Interviewer: What chemical problem does this site on the Intrasporangium anti-sigma-factor antagonist pose?

Designer: A helix mixing leucines with charged residues lies beside a strand. A binder has to cover the greasy surface while giving buried polar groups partners in place of water.

Interviewer: The target sequence is: MEDVNESGLVHVTLDERSLPHDLLLLRASTAECLTRGRGSVVVDISSLRRLSSETIAALLWTRRKCSGLGIGFTIVGARAAAAQSLSRCGMAEQLTVGGG

The starting nanobody is: QVQLQESGGGLVQPGGSLRLSCAASGRSVSGYAMSWFRQAPGKEREFVAVAMPLSGQTFYADSVQGRFTVSRDDAKNTVYLQMNSLKPEDTAVYYCAIIRVFSRNPSPDYWGQGTQVTVSS

Folding the sequences together gives this model.
């Protein structure tokens, strides 16, 4: 069974075609980490050309909640336009949490 | 292999209530988010509600917030959707789905066959 070794890692991929559900799953999965009081959250945005305001708000919320409890938060796969969008909104720091 | 069976749909008047059930077989749902979606004729499938496995937290689409309640009974491998104050706009086929929450590797989502809810005067 490929999932027998759970590490407390939450991995959520945001996809343009299912974004509203993916964002809710991100919020809900982060809450699960908060409930456990340990773990890490990885968000893969490699499929997104640009970030909606809803997505940016969700990523900010996730960072805020994770940092309060020492839960890891990493954003991976940011494409140039997405990274620029975060920078233009004053959120370049959130990219550095995802490994810079 | 996971099989999901929804039940509890039907015809109800506006303002009425229904309770949907979705029983899972083939594996325990204790590590999974259990979600409800719906699809009205001519519209895309939309998210309705989700119950998270560990915290028990629930989340809802804006259109059903305050009227619908999702809950789960992991001992029975079942998720429920209590639908109150039903409106004609709630008419749809309702699907349950399960999604793994904690994993380094993605796994497929599993979907039920759907149950019809019709709200009509």
């Amino acid at each position: 069974m490929e999932d027998v070794n759970e590490s407390g890692l939450v991995h959520v991929t945001l996809d343009e075609r299912s974004l509203p559900h993916d964002l809710l799953l991100l919020r809900a999965s982060t809450a699960e980490c908060l409930t456990r009081g340990r773990g890490s959250v990885v968000v893969d945005i490699s499929s997104l050309r640009r970030l909606s305001s809803e997505t940016i708000a969700a990523l900010l919320w996730t960072r805020r909640k994770c940092s309060g409890l020492g839960i890891g938060f990493t954003i991976v796969g940011a494409r140039a336009a997405a990274a620029q969008s975060l920078s233009r909104c004053g959120m370049a720091e959130q990219l550095t949490v995802g490994g810079g | 292999q996971v099989q999901l069976q929804e039940s509890g749909g039907g015809l109800v008047q506006p303002g009425g209530s229904l309770r949907l059930s979705c029983a899972a077989s083939g594996r325990s749902v204790s590590g999974y988010a259990m979600s409800w979606f719906r699809q009205a004729p001519g519209k895309e499938r939309e998210f309705v509600a989700v119950a998270m496995p560990l915290s028990g937290q629930t989340f809802y689409a804006d259109s059903v917030q305050g009227r619908f309640t999702v809950s789960r009974d992991d001992a029975k491998n079942t998720v429920y959707l209590q639908m109150n104050s039903l409106k004609p706009e709630d008419t749809a086929v309702y699907y349950c789905a399960i999604i793994r929450v904690f994993s380094r590797n993605p796994s497929p989502d599993y979907w039920g066959q759907g149950t019809q809810v019709t709200v009509s005067s």

How are designs compared?

Designer: Each is built on the best so far, the reference, and judged against it. All structures and binding changes are computed predictions, not measurements. Numbering runs sequentially along each chain, without an antibody scheme, and replacements are always in the binder.

Interviewer: What happens with proline in place of Phe102 and leucine in place of both Ser103 and Ser107, all in CDR3?

Designer: This is predicted to impair binding, and no reliable pose emerges. In the reference, Phe102 rests against target Gly8, Val10, Glu32 and Arg36, while Ser103 pairs backbones with target Leu9. Proline could disturb both arrangements.

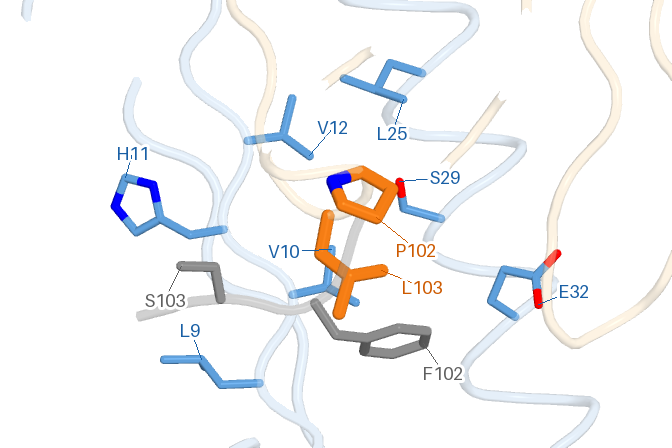
Proline 102 and leucine 103, overlaid on the reference pose near target Leu9 and Val10, with old side chains gray, new ones orange and target residues blue. Each close-up shows one of several predicted models, with close polar atoms joined by dashes; some don't hold up in repeat predictions, and the text doesn't count them.

Interviewer: And isoleucine in place of Leu54, leucine in place of Phe102 and lysine in place of Arg104?

Designer: Affinity is expected to fall. Leu54 in CDR2 normally meets target Glu32 and Arg36, and Arg104 meets target Leu9. The new placement is uncertain, but similar chemistry apparently cannot substitute for shape.

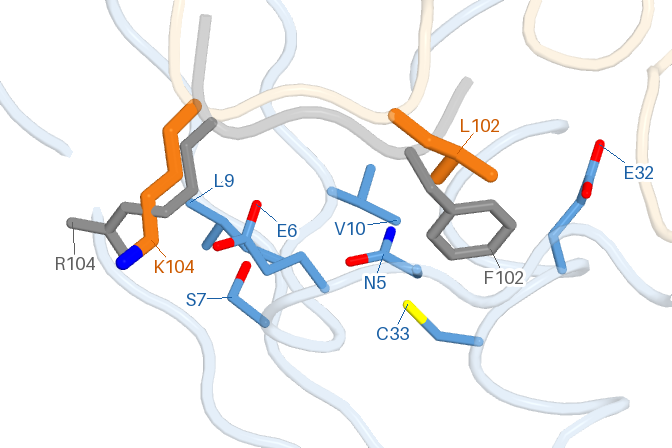
Leucine 102 and lysine 104 with target Leu9, Val10 and Glu32.

Interviewer: What about isoleucine in place of Val50 and histidine in place of Pro106?

Designer: The pair is predicted to improve binding and becomes the reference. Neither old residue has a steady contact. Ile50 grazes target Leu24 and Leu25, and His106 reaches target Val12 and Thr13, perhaps outweighing Leu54's lost contact with target Arg36.

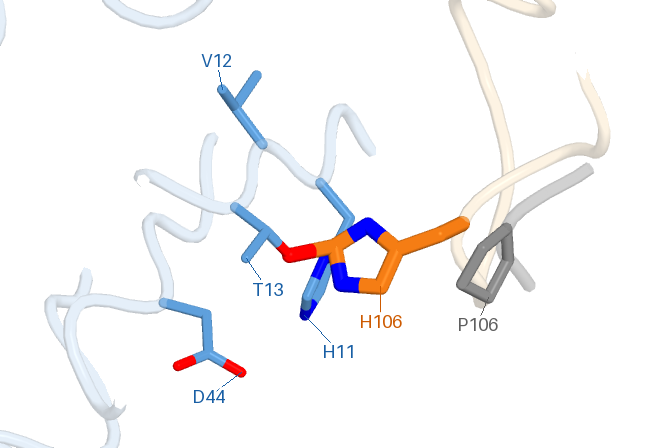
Histidine 106 with target Val12 and Thr13.

Interviewer: Proline in place of Ile99, serine in place of Arg104 and proline in place of His106?

Designer: Predicted affinity drops sharply, with no dependable pose. The side chains touching target Leu9, Val12 and Thr13 are gone, and Pro99 may distort the base of CDR3.

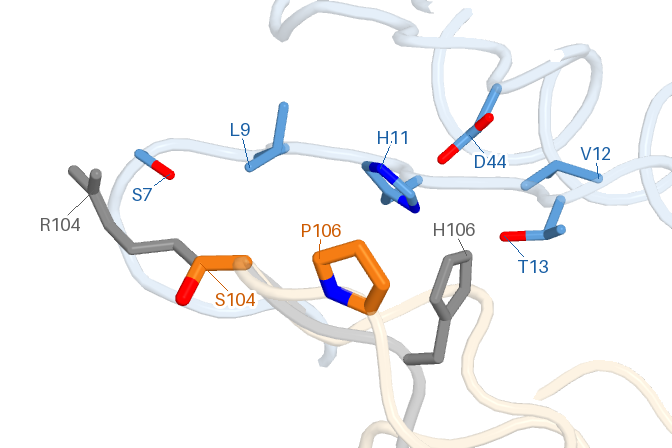
Serine 104 and proline 106 with target Leu9, Val12 and Thr13.

Interviewer: How about leucine in place of Val101 and arginine in place of Ser103?

Designer: They are expected to reduce affinity. Leu101 trades packing against target Ser29 and Glu32 for a backbone hydrogen bond with target His11. Arg103 loses the backbone pairing with target Leu9, so the loop may sit less well along the strand.

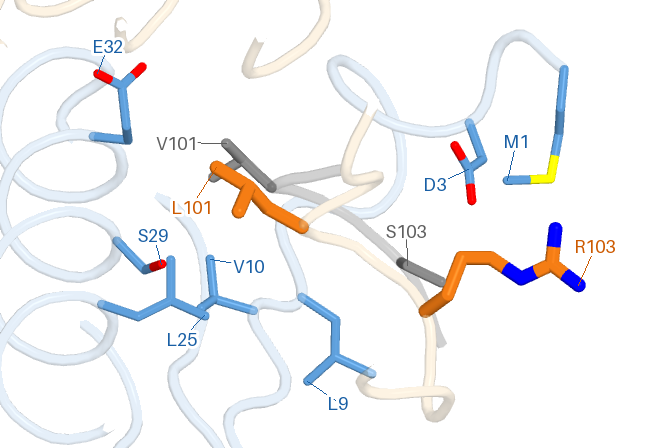
Leucine 101 and arginine 103 with target Leu9, Ser29 and Glu32.

Interviewer: Lysine in place of Leu54, proline in place of Phe102 and arginine in place of Ser103?

Designer: Binding is predicted to suffer greatly, and the binder cannot be placed confidently. Losing hydrophobic side chains from both loops, beside target Thr35 and Val10, is a plausible cause.

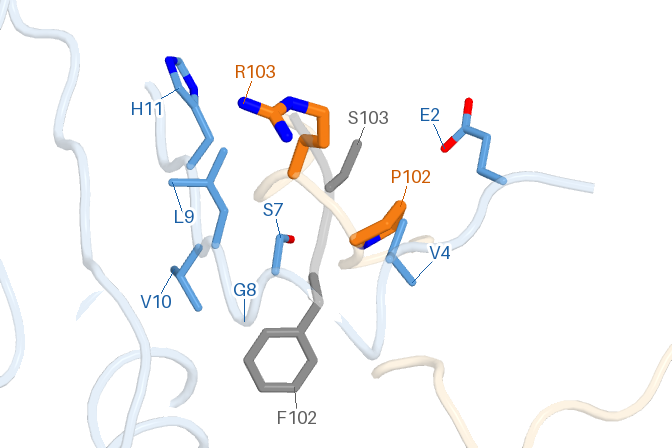
Proline 102 and arginine 103, overlaid on the reference pose near target Gly8, Leu9 and Val10.

Interviewer: Tyrosine in place of Leu54, glutamine in place of Arg100 and leucine in place of Phe102?

Designer: A large loss of affinity is expected, with the pose unresolved. Neutral glutamine cannot keep Arg100's salt bridge to target Glu2, and leucine may fill Phe102's space poorly.

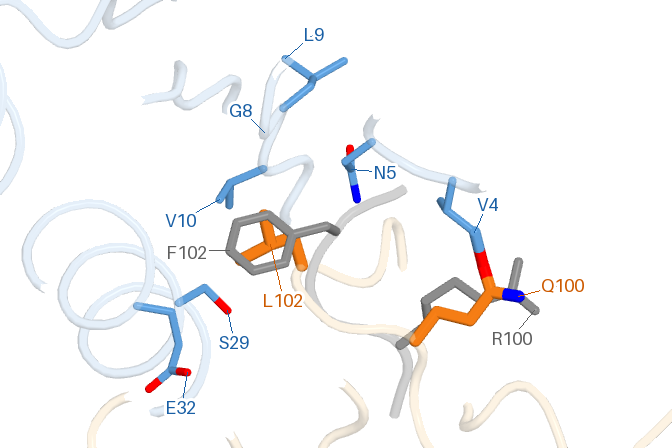
Leucine 102 and glutamine 100 with target Gly8, Val10 and Glu32.

Interviewer: Valine in place of Ile50, lysine in place of Ile99 and proline in place of His106?

Designer: This is predicted to improve binding greatly and becomes the reference. Pro106 touches target His11 instead of Val12 and Thr13, and Arg104 gains a salt bridge to target Glu6. Two replacements are reversions, so Lys99 alone accounts for the advance over the start. It has no steady contact, however, so its effect may be indirect.

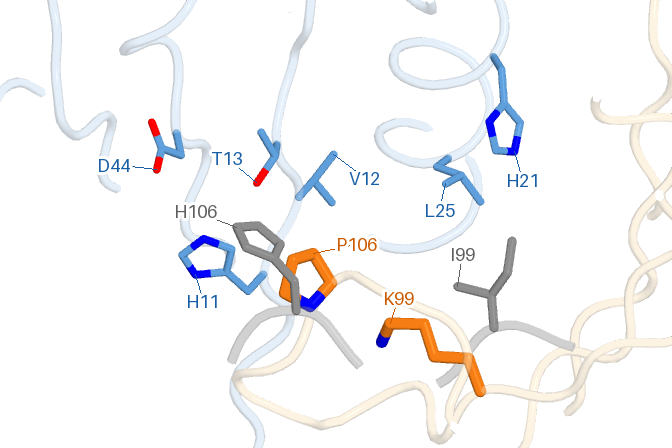
Proline 106 and lysine 99 with target His11, His21 and Leu25.

Interviewer: What of tyrosine in place of Gln57, methionine in place of Phe102 and leucine in place of Pro106?

Designer: Expected affinity is much lower. Tyr57 rests on target Ala31 and Leu106 keeps target His11, but Met102 lacks the ring's contact with target Glu32, and Arg104 leaves target Leu9. A flexible chain may fit between helix and strand less well than a flat ring.

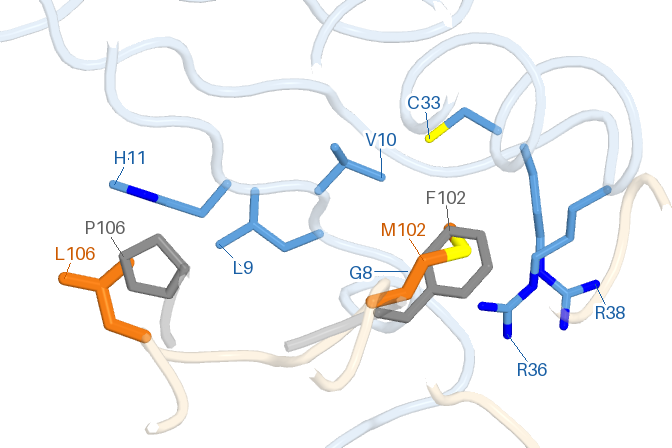
Methionine 102 and leucine 106 with target Val10, His11 and Arg36.

Interviewer: Tyrosine in place of Gly56, arginine in place of Phe59 and valine in place of Ser103?

Designer: These are predicted to impair binding severely, leaving no trustworthy pose. Phe59 covers target Leu24 and Ala28, a nonpolar patch that probably suits a charge poorly.

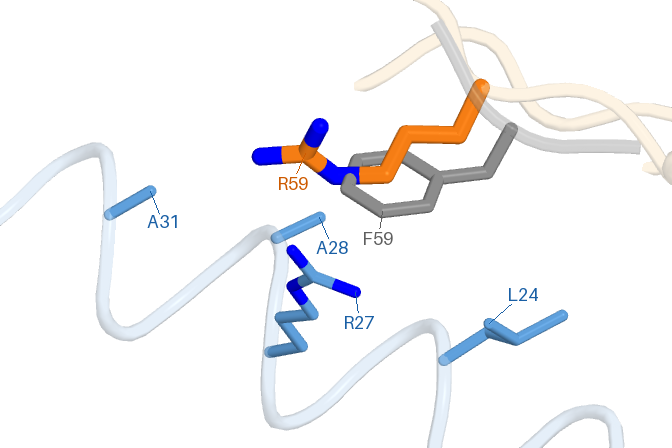
Arginine 59 with target Leu24, Arg27 and Ala28.

Interviewer: Proline in place of both Ser55 and Arg104, with tyrosine in place of Phe102?

Designer: Modelled affinity falls steeply, and the geometry is uncertain. Proline cannot reproduce Ser55's hydrogen bonding to target Glu32 or Arg104's salt bridge to target Glu6. Tyrosine's share cannot be separated.

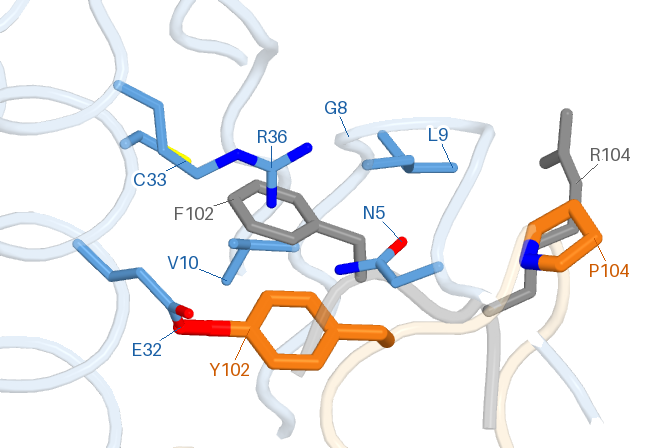
Tyrosine 102 and proline 104 with target Leu9, Val10 and Glu32.

Interviewer: Isoleucine in place of Val50, serine in place of Asn105 and tyrosine in place of Asp109?

Designer: Together they are expected to enhance affinity, and all carry forward. None of the old residues has a steady contact. Tyr109 now lies against target His21 and hydrogen-bonds to it, a natural role for a ring bearing a hydroxyl. Ile50 brushes target Leu24 and Leu25, and Ser105 brushes target His11. Elsewhere, Leu54, Lys99 and Ser103 gain contacts with target Arg36, Leu25 and His11, respectively.

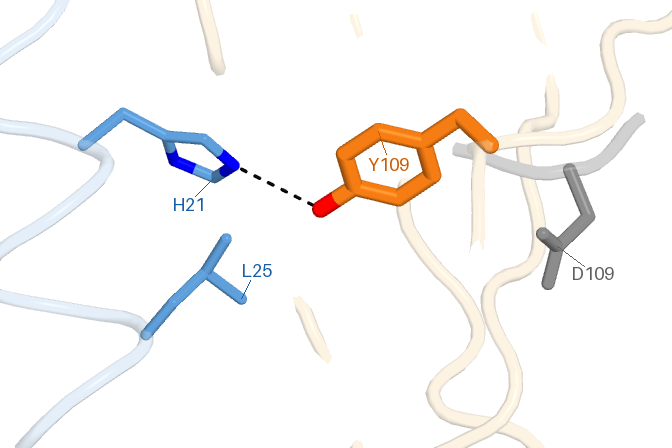
Tyrosine 109 with target His21 and Leu25, the earlier binder overlaid on the new pose.

Interviewer: Serine in place of Gly31, glycine in place of Ser103 and proline in place of Tyr109?

Designer: The prediction is weaker binding. Position 31 in CDR1 still lacks a steady contact, and Gly103 keeps the pairing with target Leu9 but loses bonds to target Ser7 and His11. Pro109 gives up target His21. Either loss could matter.

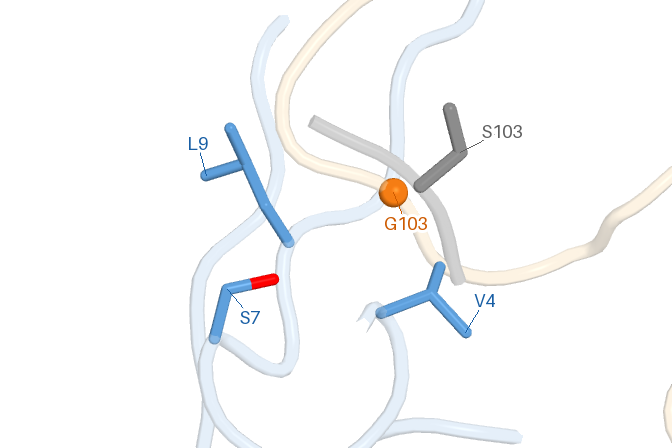
Glycine 103 with target Ser7 and Leu9.

Interviewer: Arginine in place of Leu54, leucine in place of Val101 and serine in place of Phe102?

Designer: This is expected to reduce affinity substantially. Arg54 sits near target Arg36, where like charges may repel, and Leu101 only skims target Glu32. Ser102 touches target Glu6, leaving the ring's former contacts unfilled, and the loop's backbone bonds to target His11 disappear.

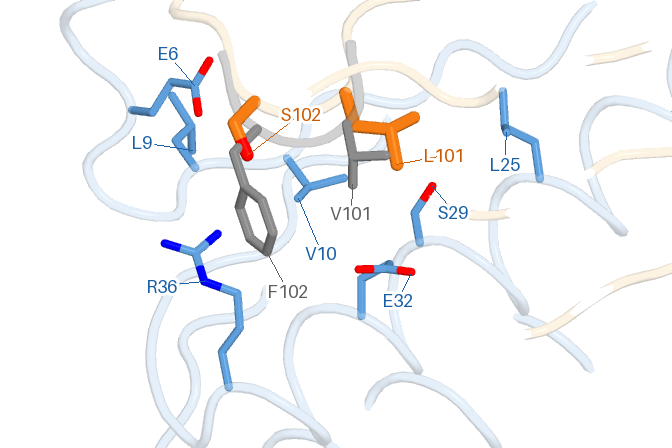
Serine 102 and leucine 101 with target Glu6, Val10 and Glu32.

Interviewer: And histidine in place of Ser28, arginine in place of Ser103 and valine in place of Ser105?

Designer: Predicted binding is essentially unchanged, so the reference stays. Binder positions 28 and 105 remain peripheral. Bonds to target Ser7 and His11 go, but this time Arg103 preserves the pairing with target Leu9, suggesting that it matters more.

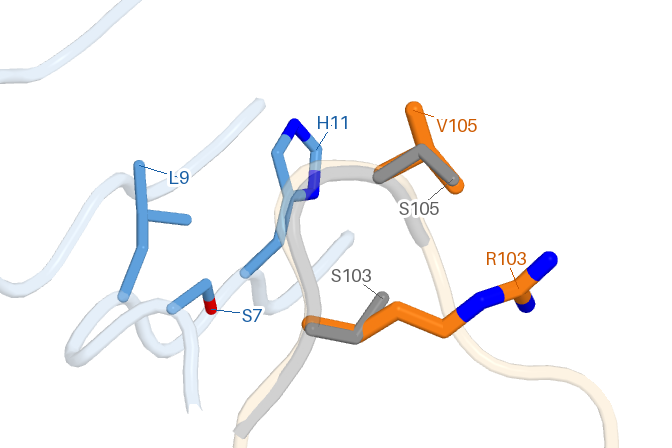
Arginine 103 and valine 105 with target Ser7, Leu9 and His11.

Interviewer: Lysine in place of Leu54, valine in place of Phe59 and glutamate in place of Ser105?

Designer: Much weaker binding is predicted. Lys54 keeps the backbone bond to target Glu32 but loses packing against target Thr35 and Arg36. The smaller Val59 reaches target Leu24 but not Ala28, while Glu105 stays marginal. Thinner coverage of the helix probably explains it.

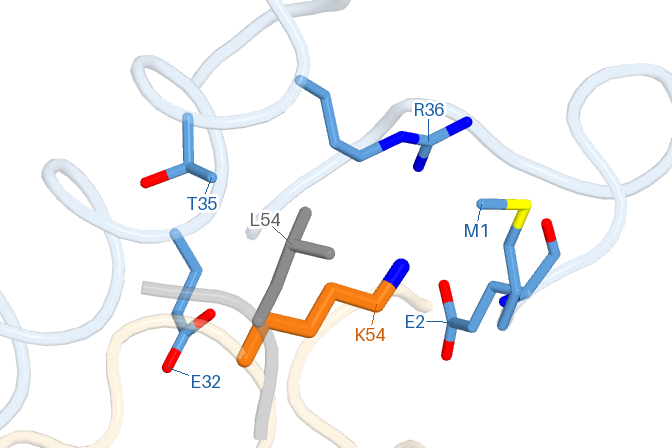
Lysine 54 with target Glu32, Thr35 and Arg36.

Interviewer: Arginine in place of Ser30, proline in place of Arg100 and leucine in place of Tyr109?

Designer: They are predicted to impair binding heavily. Position 30 has no steady partner either way, but Pro100 loses target Asp3 and Leu109 loses target His21. Leu54 and Ser103 also release target Arg36 and His11, suggesting a wider shift.

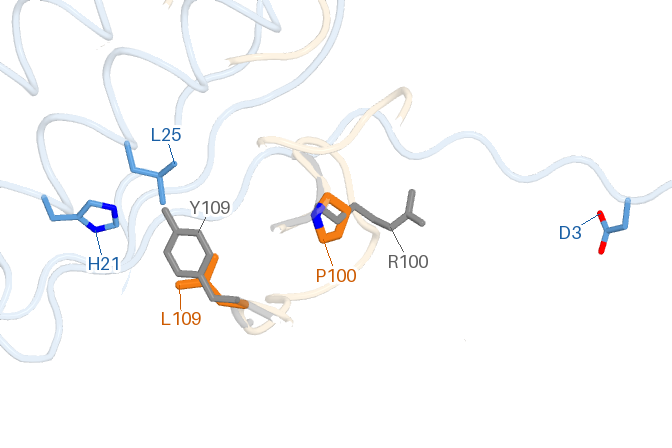
Leucine 109 and proline 100 with target Asp3, His21 and Leu25.

Interviewer: Aspartate in place of Ser30, threonine in place of Gly56 and glycine in place of Ser103?

Designer: Expected affinity holds about level, and the reference stands. Asp30 has no steady contact, and Thr56, like glycine, just grazes target Glu32. Gly103 still bonds to target Leu9 and His11, so serine's side chain looks dispensable.

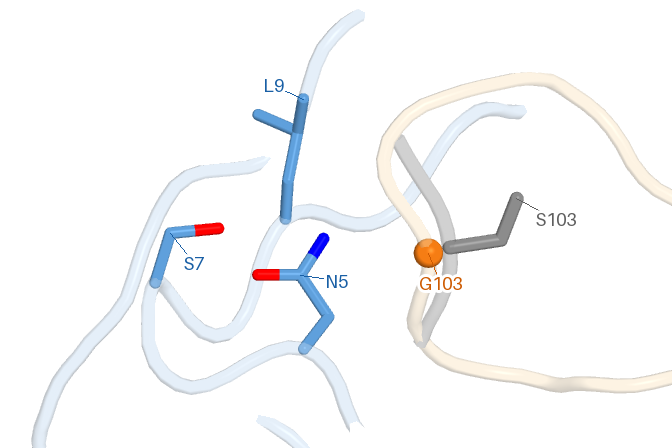
Glycine 103 with target Asn5, Ser7 and Leu9.

Interviewer: Lysine in place of Ser28, glutamate in place of Ser103 and phenylalanine in place of Tyr109?

Designer: These are expected to reduce affinity. Lys28 finds no steady partner, and Glu103 keeps the pairing with target Leu9 but loses bonds to target Ser7 and His11. Phe109 lies against target His21 and Leu25 without hydrogen bonding. The missing hydroxyl may be responsible, though it is not isolated.

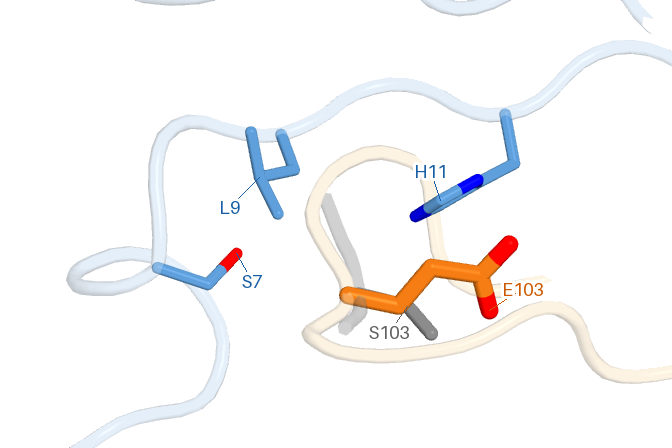
Glutamate 103 with target Ser7, Leu9 and His11.

Interviewer: Which design is best overall?

Designer: The one carrying Ile50, Lys99, Ser105 and Tyr109. It has a confidently modelled interface and is predicted to bind far better than the start.

Its sequence is: QVQLQESGGGLVQPGGSLRLSCAASGRSVSGYAMSWFRQAPGKEREFVAIAMPLSGQTFYADSVQGRFTVSRDDAKNTVYLQMNSLKPEDTAVYYCAIKRVFSRSPSPYYWGQGTQVTVSS

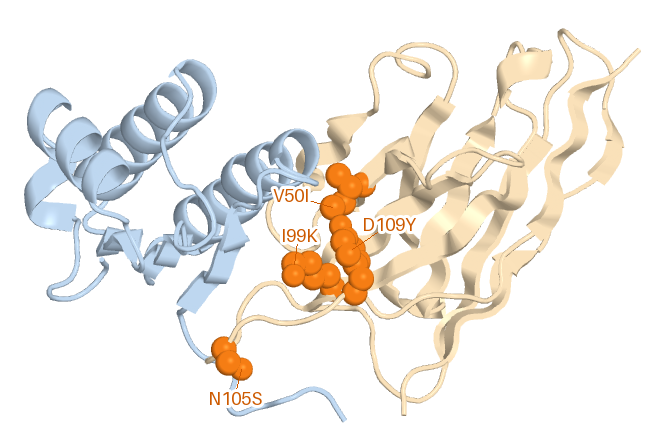
The whole complex, with the target pale blue, the binder pale orange and side chains that differ from the start as orange spheres.

Interviewer: What does this target want from a binder?

Designer: The predictions favor aromatic cover along the helix: framework Phe37 and Phe47, with Phe59, over target His21, Leu24 and Ala28, and Tyr109 hydrogen-bonding to target His21. They favor Phe102 between helix and strand, Leu54 and Ser55 holding target Glu32 through hydrogen bonds, and lysine at 99. At 103, backbone pairing with target Leu9 seems to matter more than the side chain.

They disfavor positive charge at 54, losing the rings at 59, 102 or 109, and new prolines at 55, 99, 100, 102, 104 or 109. Because the replacements come in groups, these warnings are inferences from recurring patterns.